A minibinder against a bacterial DUF433 domain-containing protein

The starting design is a 71-residue minibinder that sets three helices and a loop against a largely helical site on a bacterial DUF433 domain-containing protein. Nothing here is measured: structures and binding effects alike are computed predictions.

Target sequence: METTLLNRITNNPAILTGKPVIRGMRISVEQILKMLARGISHEDILEEFPLLEDDDIKACLVYAANMISHDVERA

Starting binder sequence: SGHKKSGLELMKLLYLAVGEKVIDEFIKELEEAIKNGVKSPDVLSEKALEGFKKLYKKVKKIVAAEKKAAQ

The predicted pose of the binder on its target:
Amino acid sequence: METTLLNRITNNPAILTGKPVIRGMRISVEQILKMLARGISHEDILEEFPLLEDDDIKACLVYAANMISHDVERA
Amino acid sequence: SGHKKSGLELMKLLYLAVGEKVIDEFIKELEEAIKNGVKSPDVLSEKALEGFKKLYKKVKKIVAAEKKAAQ
């Protein structure tokens, strides 16, 4: 597996104050998860953010799972 | 306070965002990858996956109880 899902998630201090974002866009992992949790459809999210891809959702899963497993560490 | 609460809150957000089907498939894929010795940043360690599954199980109970209380 040459391309990893985690590589889609980046932290850049200049973007959303360093929050984890998708492929350098001004779209955070948290933002996407919150929109989905509110029942906003994939189609509506794509209308707002047309560059999103199916693997971006999986990347959010992998990133969130890593954060969940490291929730006891001091950051 | 907090680090257990923080992980639980993130797990609940994830659960509400993608649903059980997606999370169940994700867990199944990770378990198979671990079994096959796949070495990738995308694959959680066995310990990390067990922690993830424990919180997922807890969140399922919480959401089920919330739905029942709202009926």

Residues belong to the binder unless marked as the target's. On helix 1, L10 and M11 meet target I68, L13 and A17 meet target L33, and L14 rests on target L61 and A64. On helix 2, F26 covers target L61, V62 and A65, while E29 forms a salt bridge with target K58. Loop residue D42 hydrogen-bonds to the backbone of target L5 and L6, and F52 on helix 3 lies against target A65 and I68. Each mutant is compared with the parent, meaning the best design so far.

We begin with V18F on helix 1, where valine has no steady contact with the target. Predicted affinity increases greatly, and this mutant becomes the parent. F18 reaches target L33, L36, I57 and L61, so the ring probably fills a hydrophobic pocket that valine is too short to occupy.

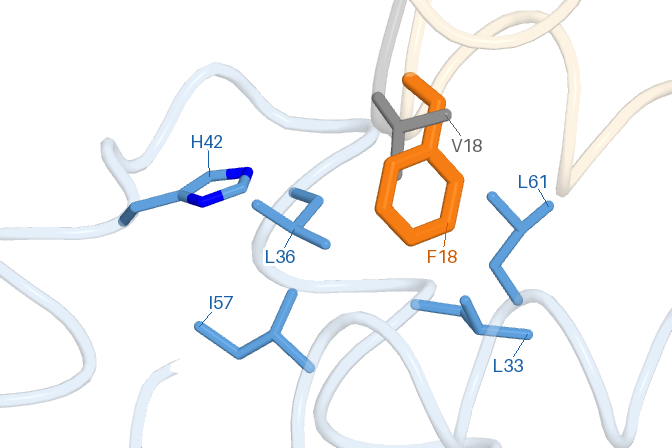
V18F is shown near target L33, L36, I57 and L61, with the old side chain gray, the new one orange and target residues blue. Here and below, any dashes link polar atoms that lie close in one sampled model; a bond that most other predictions lack is treated as absent in the text.

L16Q and F52E replace a leucine touching target A37 and the ring lying on target A65 and I68. Predicted affinity decreases sharply, and the mutant cannot be placed reliably on the target. Putting a charge against a nonpolar patch is a plausible cause, although L16Q may contribute.

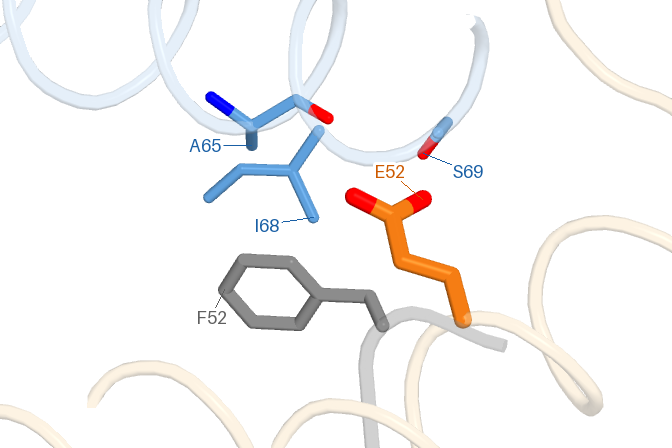
F52E is overlaid on the parent's pose beside target A65, I68 and S69.

F18M exchanges the ring among target L33, L36, I57 and L61 for a flexible chain. Predicted affinity is about the same, and the parent keeps F18. Methionine still reaches target L36 and L61, suggesting that hydrophobic reach matters more here than aromaticity.

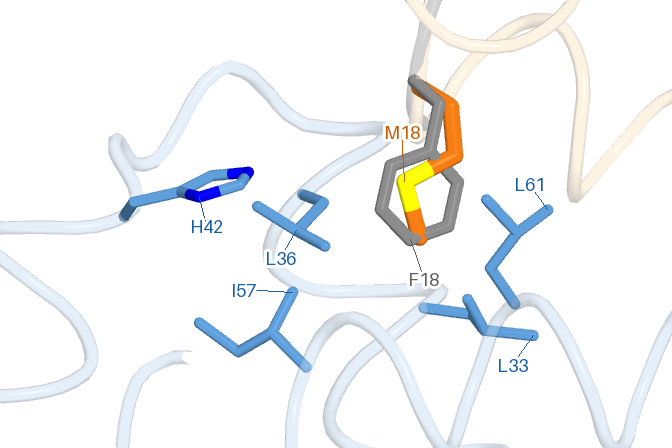
F18M is shown among target L33, L36, I57 and L61.

The next mutant pairs A17I with L44G. A17 nestles against target L33, L36 and A37, while L44 in the loop touches target A65 and N66. The result is a large decrease in predicted affinity, with no dependable model of the complex. Isoleucine may crowd a tight space, and glycine may cost packing and loosen the loop, but the effects cannot be separated.

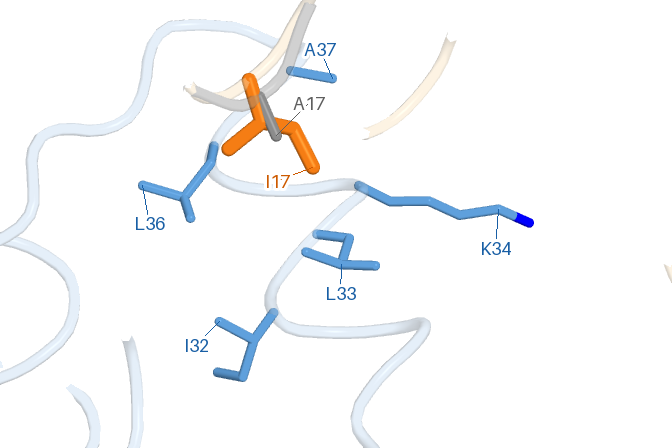
A17I is overlaid on the parent's pose near target L33, L36 and A37.

F26W enlarges the ring on target L61, V62 and A65. It comes with D42I, which replaces the aspartate that touches target T4, L5 and V62 and bonds to the target backbone. Predicted affinity decreases greatly, leaving the binding arrangement uncertain. Isoleucine has no side-chain hydrogen bonds to offer and tryptophan may be too bulky; either could be responsible.

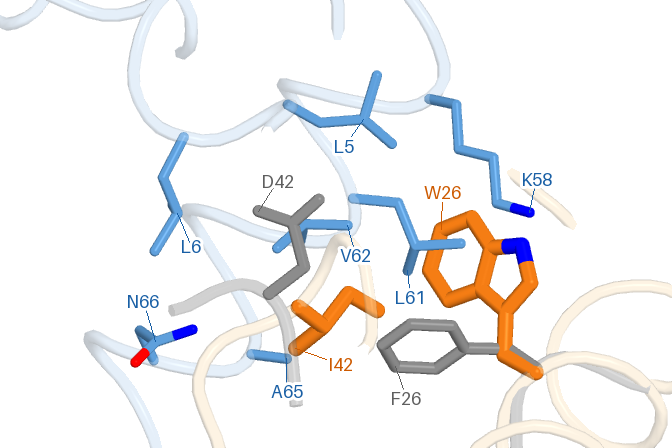
D42I and F26W are overlaid on the parent's pose near target L5, L6, L61, V62 and A65.

V22E on helix 2 and A48G on helix 3 change residues that only graze target L61 and S69, respectively. Predicted affinity increases, and both mutations pass into the parent. E22 lightly touches target H42, and the G48 backbone hydrogen-bonds to target E73. Nearby, S45 also bonds to target E73, and L44 gains contact with target S69. Removing the methyl group may let this region settle closer, though V22E could share the credit.

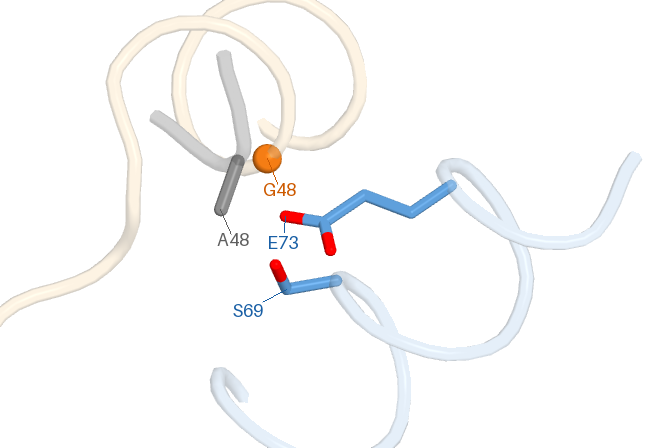
A48G is shown with target S69 and E73.

Now consider L14E, E22D, F26V and L30D together. In the parent, L14 rests on target L61 and A64, E22 brushes target H42, F26 covers target M1, L61, V62 and A65, and L30 meets target M1. There is a steep decrease in predicted affinity, and no reliable pose emerges. A buried charge at 14 and a smaller side chain at 26 could both disrupt the hydrophobic center, but neither is tested alone.

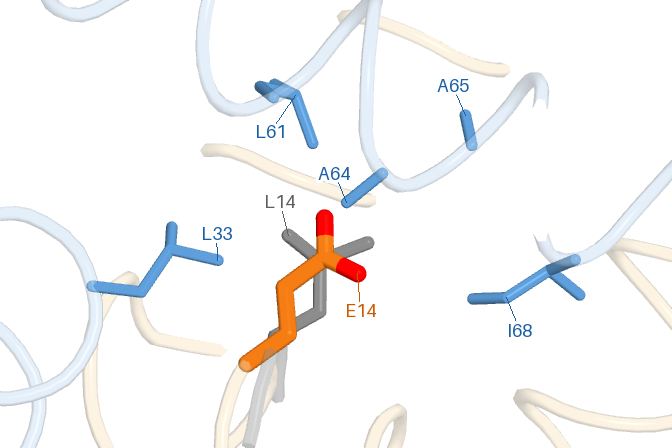
L14E is overlaid on the parent's pose near target L33, L61 and A64.

K4H changes a lysine with no steady target partner, and the accompanying L13Y changes a leucine lying on target L33 and K34. Predicted affinity decreases. H4 remains unengaged, while Y13 keeps the leucine's partners and adds target A37. However, A17 loses target L33, so the larger ring may gain its contact at a neighbor's expense.

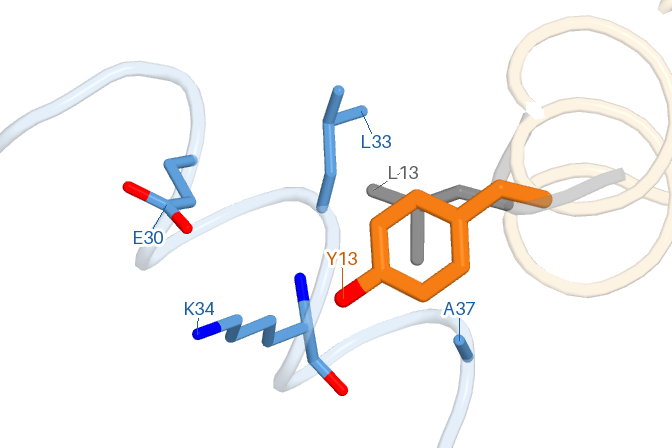
L13Y is shown beside target E30, L33, K34 and A37.

Another mutant combines E22V, L30Q, S40E and D42I. E22 and S40 lightly touch target H42 and T3, L30 meets target M1, and D42 holds the backbone of target L5 and L6. Together they decrease predicted affinity. V22 grazes target L61, while Q30, E40 and I42 make no steady contact. V43 now meets target L6, V62 and N66, but F26 loses target V62, and the E29 salt bridge and G48 hydrogen bond disappear. Losing the aspartate may rearrange the loop and disturb the wider interface.

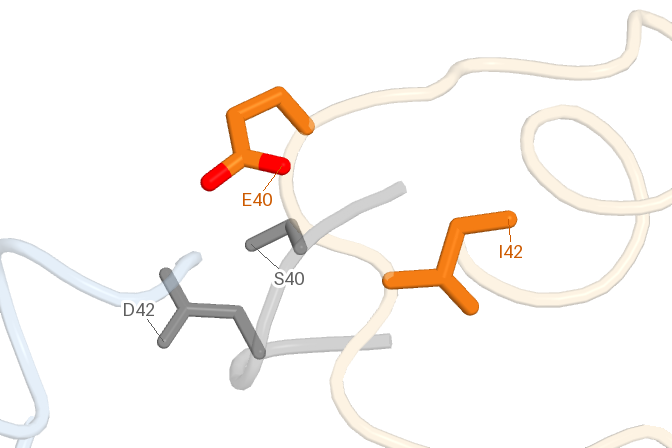
D42I and S40E are shown with the parent laid onto the mutant's pose.

D42E keeps the charge but lengthens the side chain that touches target T4, L5 and V62. Predicted affinity decreases with this single mutation. E42 retains those contacts and the hydrogen bonds to the target backbone, and adds packing against target L6, while L44 loses target A65. The extra methylene may shift the loop, which suggests that length matters here.

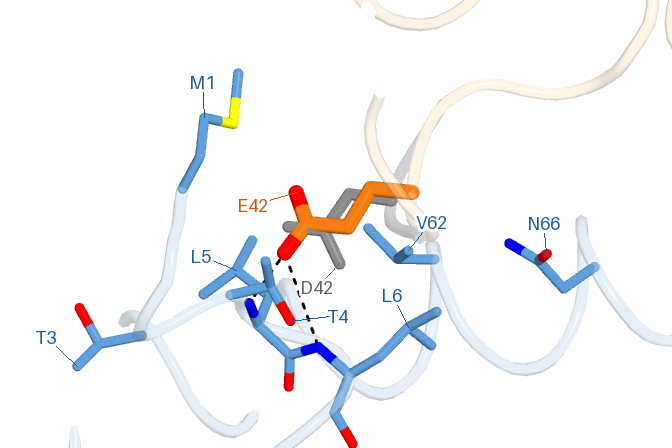
D42E is shown with target T4, L5, L6 and V62.

S6R and L10Q alter helix 1, where S6 skims target D71 and L10 contacts target A64 and I68. Predicted affinity hardly moves, so the parent stays. R6 forms a salt bridge with target D71, while Q10 keeps only target I68. A gain may offset a loss, or both effects may be small.

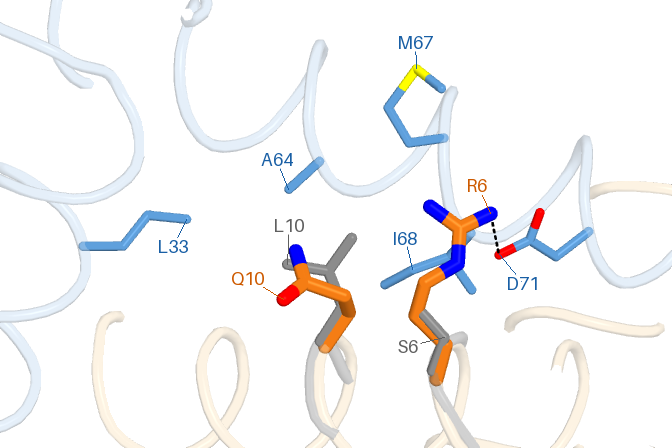
L10Q and S6R are shown near target A64, I68 and D71.

H3L, L16F, A17L and D42V come as a group. H3 grazes target D71, L16 touches target A37, A17 fits against target L33, L36 and A37, and D42 bonds to the backbone of target L5 and L6. Predicted affinity decreases greatly, and the mutant has no trustworthy placement. Crowding at 16 and 17 and the loss of the aspartate are all plausible causes.

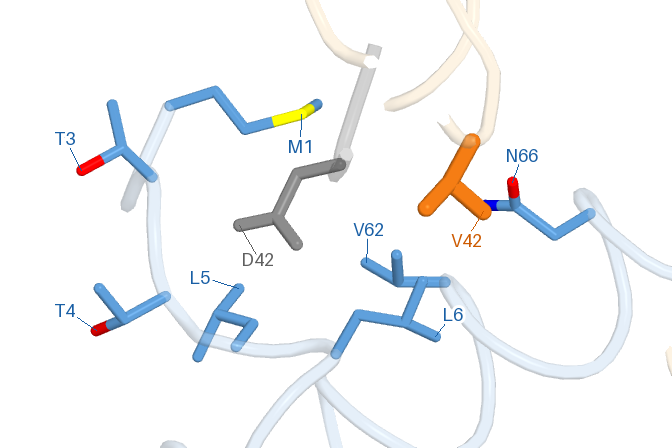
D42V is overlaid on the parent's pose near target T4, L5, L6 and V62.

Next come K4L, S6R, G7A and L30Q. K4 has no steady partner, S6 skims target D71, the G7 backbone hydrogen-bonds to that same residue, and L30 touches target M1. This combination increases predicted affinity and becomes the parent. L4 brushes target A75, R6 makes a salt bridge with target D71, A7 meets target I68, and Q30 leaves the interface. H3 also settles against target D71 and R74. The start of helix 1 probably fits better, perhaps helped by alanine's preference for helices, but no single mutation can be credited.

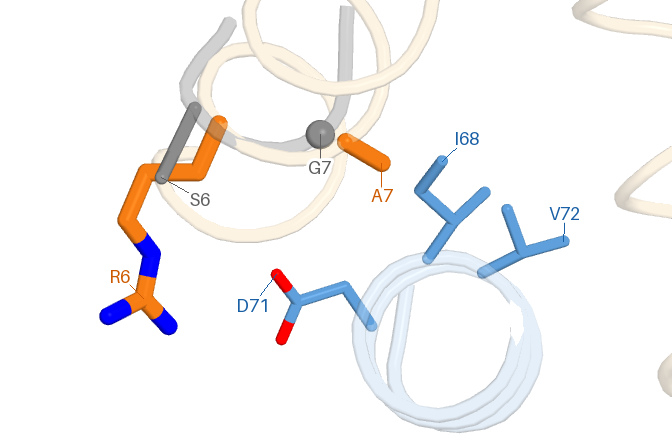
G7A and S6R are shown with target I68, D71 and V72.

L10I moves the branch point of the side chain lying on target A64 and I68. Predicted affinity is essentially unchanged, and L10 stays. Isoleucine keeps both partners and adds target M67, so the site appears to accept either shape.

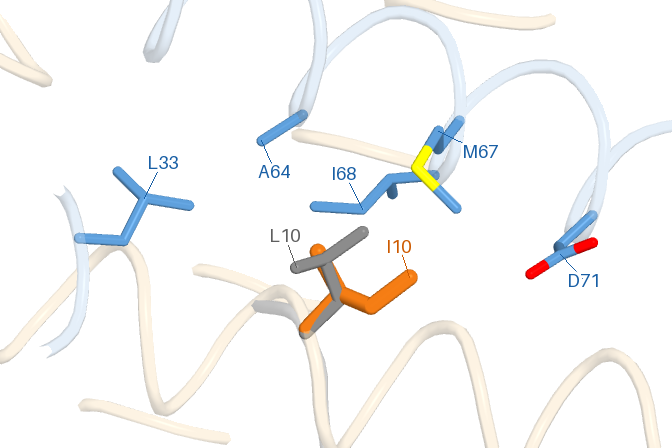
L10I is shown near target A64, M67 and I68.

Now take H3L, L10K, M11L and I23L. In the parent, H3 touches target D71, R74 and A75, L10 touches target A64 and I68, M11 meets target I68, and I23 has no steady contact. Predicted affinity remains about level, and none is carried forward. K10 trades target A64 for a salt bridge with target D71, L11 keeps target I68, L23 reaches target L61, and L14 gains target L33. Meanwhile position 3 loses target D71, F26 loses target V62, L44 loses target A65, and E22 loses a hydrogen bond to target H42. These changes may roughly cancel.

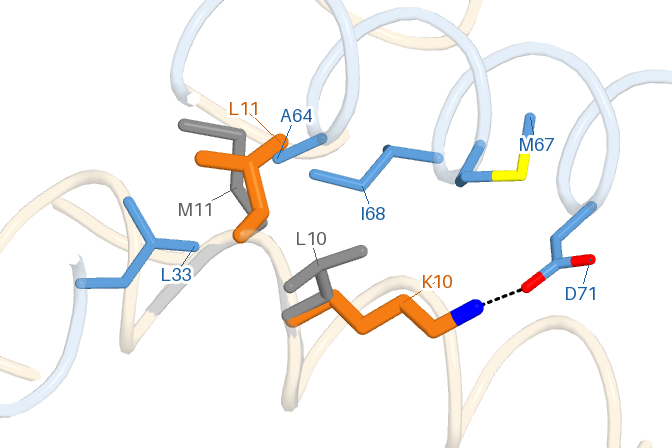
L10K and M11L are shown near target A64, M67, I68 and D71.

L10K alone replaces the leucine on target A64 and I68. There is no appreciable change in predicted affinity, and the parent is retained. K10 touches target I68 and pairs with target D71, while L14 shifts from target A64 to target I68. Position 10 probably lies at the rim, where a side chain can pack with its stem and leave a polar tip exposed.

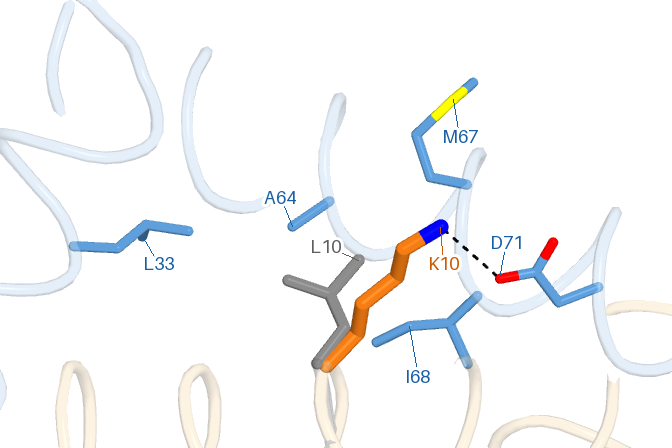
L10K is shown beside target A64, I68 and D71.

D42I and G51K replace the aspartate bonded to the backbone of target L5 and L6 and a glycine that just reaches target V72. For this pair, predicted affinity decreases. K51 contacts target V72 and E73, and I42 touches target L6 and V62 without the hydrogen bonds. P41 also loses target T4, and L44 loses target A65. The new packing probably fails to replace the loop's polar anchor, though G51K may play a part.

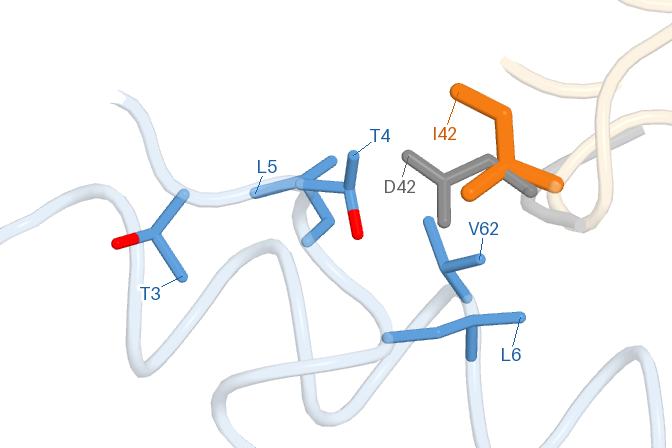
D42I is shown with target T4, L5, L6 and V62.

The best design overall carries K4L, S6R, G7A, V18F, V22E, L30Q and A48G. Its predicted affinity is far higher than that of the start, and its interface is modelled with confidence.

Final binder sequence: SGHLKRALELMKLLYLAFGEKEIDEFIKEQEEAIKNGVKSPDVLSEKGLEGFKKLYKKVKKIVAAEKKAAQ

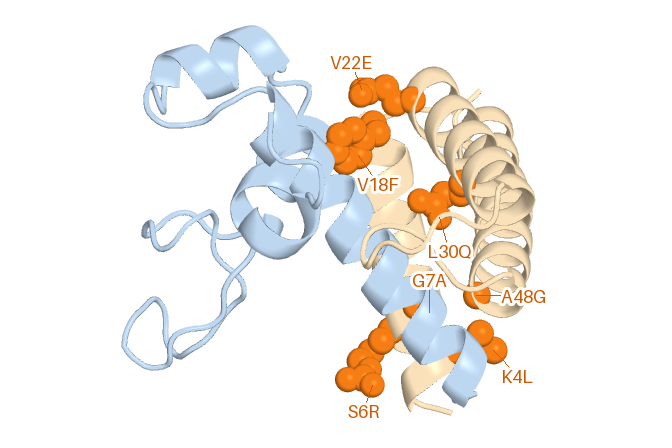
The final complex is shown with the target pale blue, the binder pale orange and side chains that differ from the start as orange spheres.

The predictions most clearly favor a long hydrophobic side chain at 18, phenylalanine or methionine, reaching toward target L36 and L61. They also favor aspartate at 42 against the backbone of target L5 and L6, where even glutamate does less well. Evidence from combined mutations supports keeping L13, L14, L16, F26, L44 and F52 as the surrounding nonpolar surface, with a small alanine at 17.

At the edges, the predictions favor the combinations that place R6 by target D71, A7 on target I68, E22 near target H42 and G48 by target E73, although their separate contributions are unknown. Position 10 is permissive, accepting leucine, isoleucine or lysine. The disfavored mutants suggest avoiding acidic residues at 14 and 52, extra bulk at 13 and 17, size changes at 26, glycine at 44, and hydrophobic replacements for D42.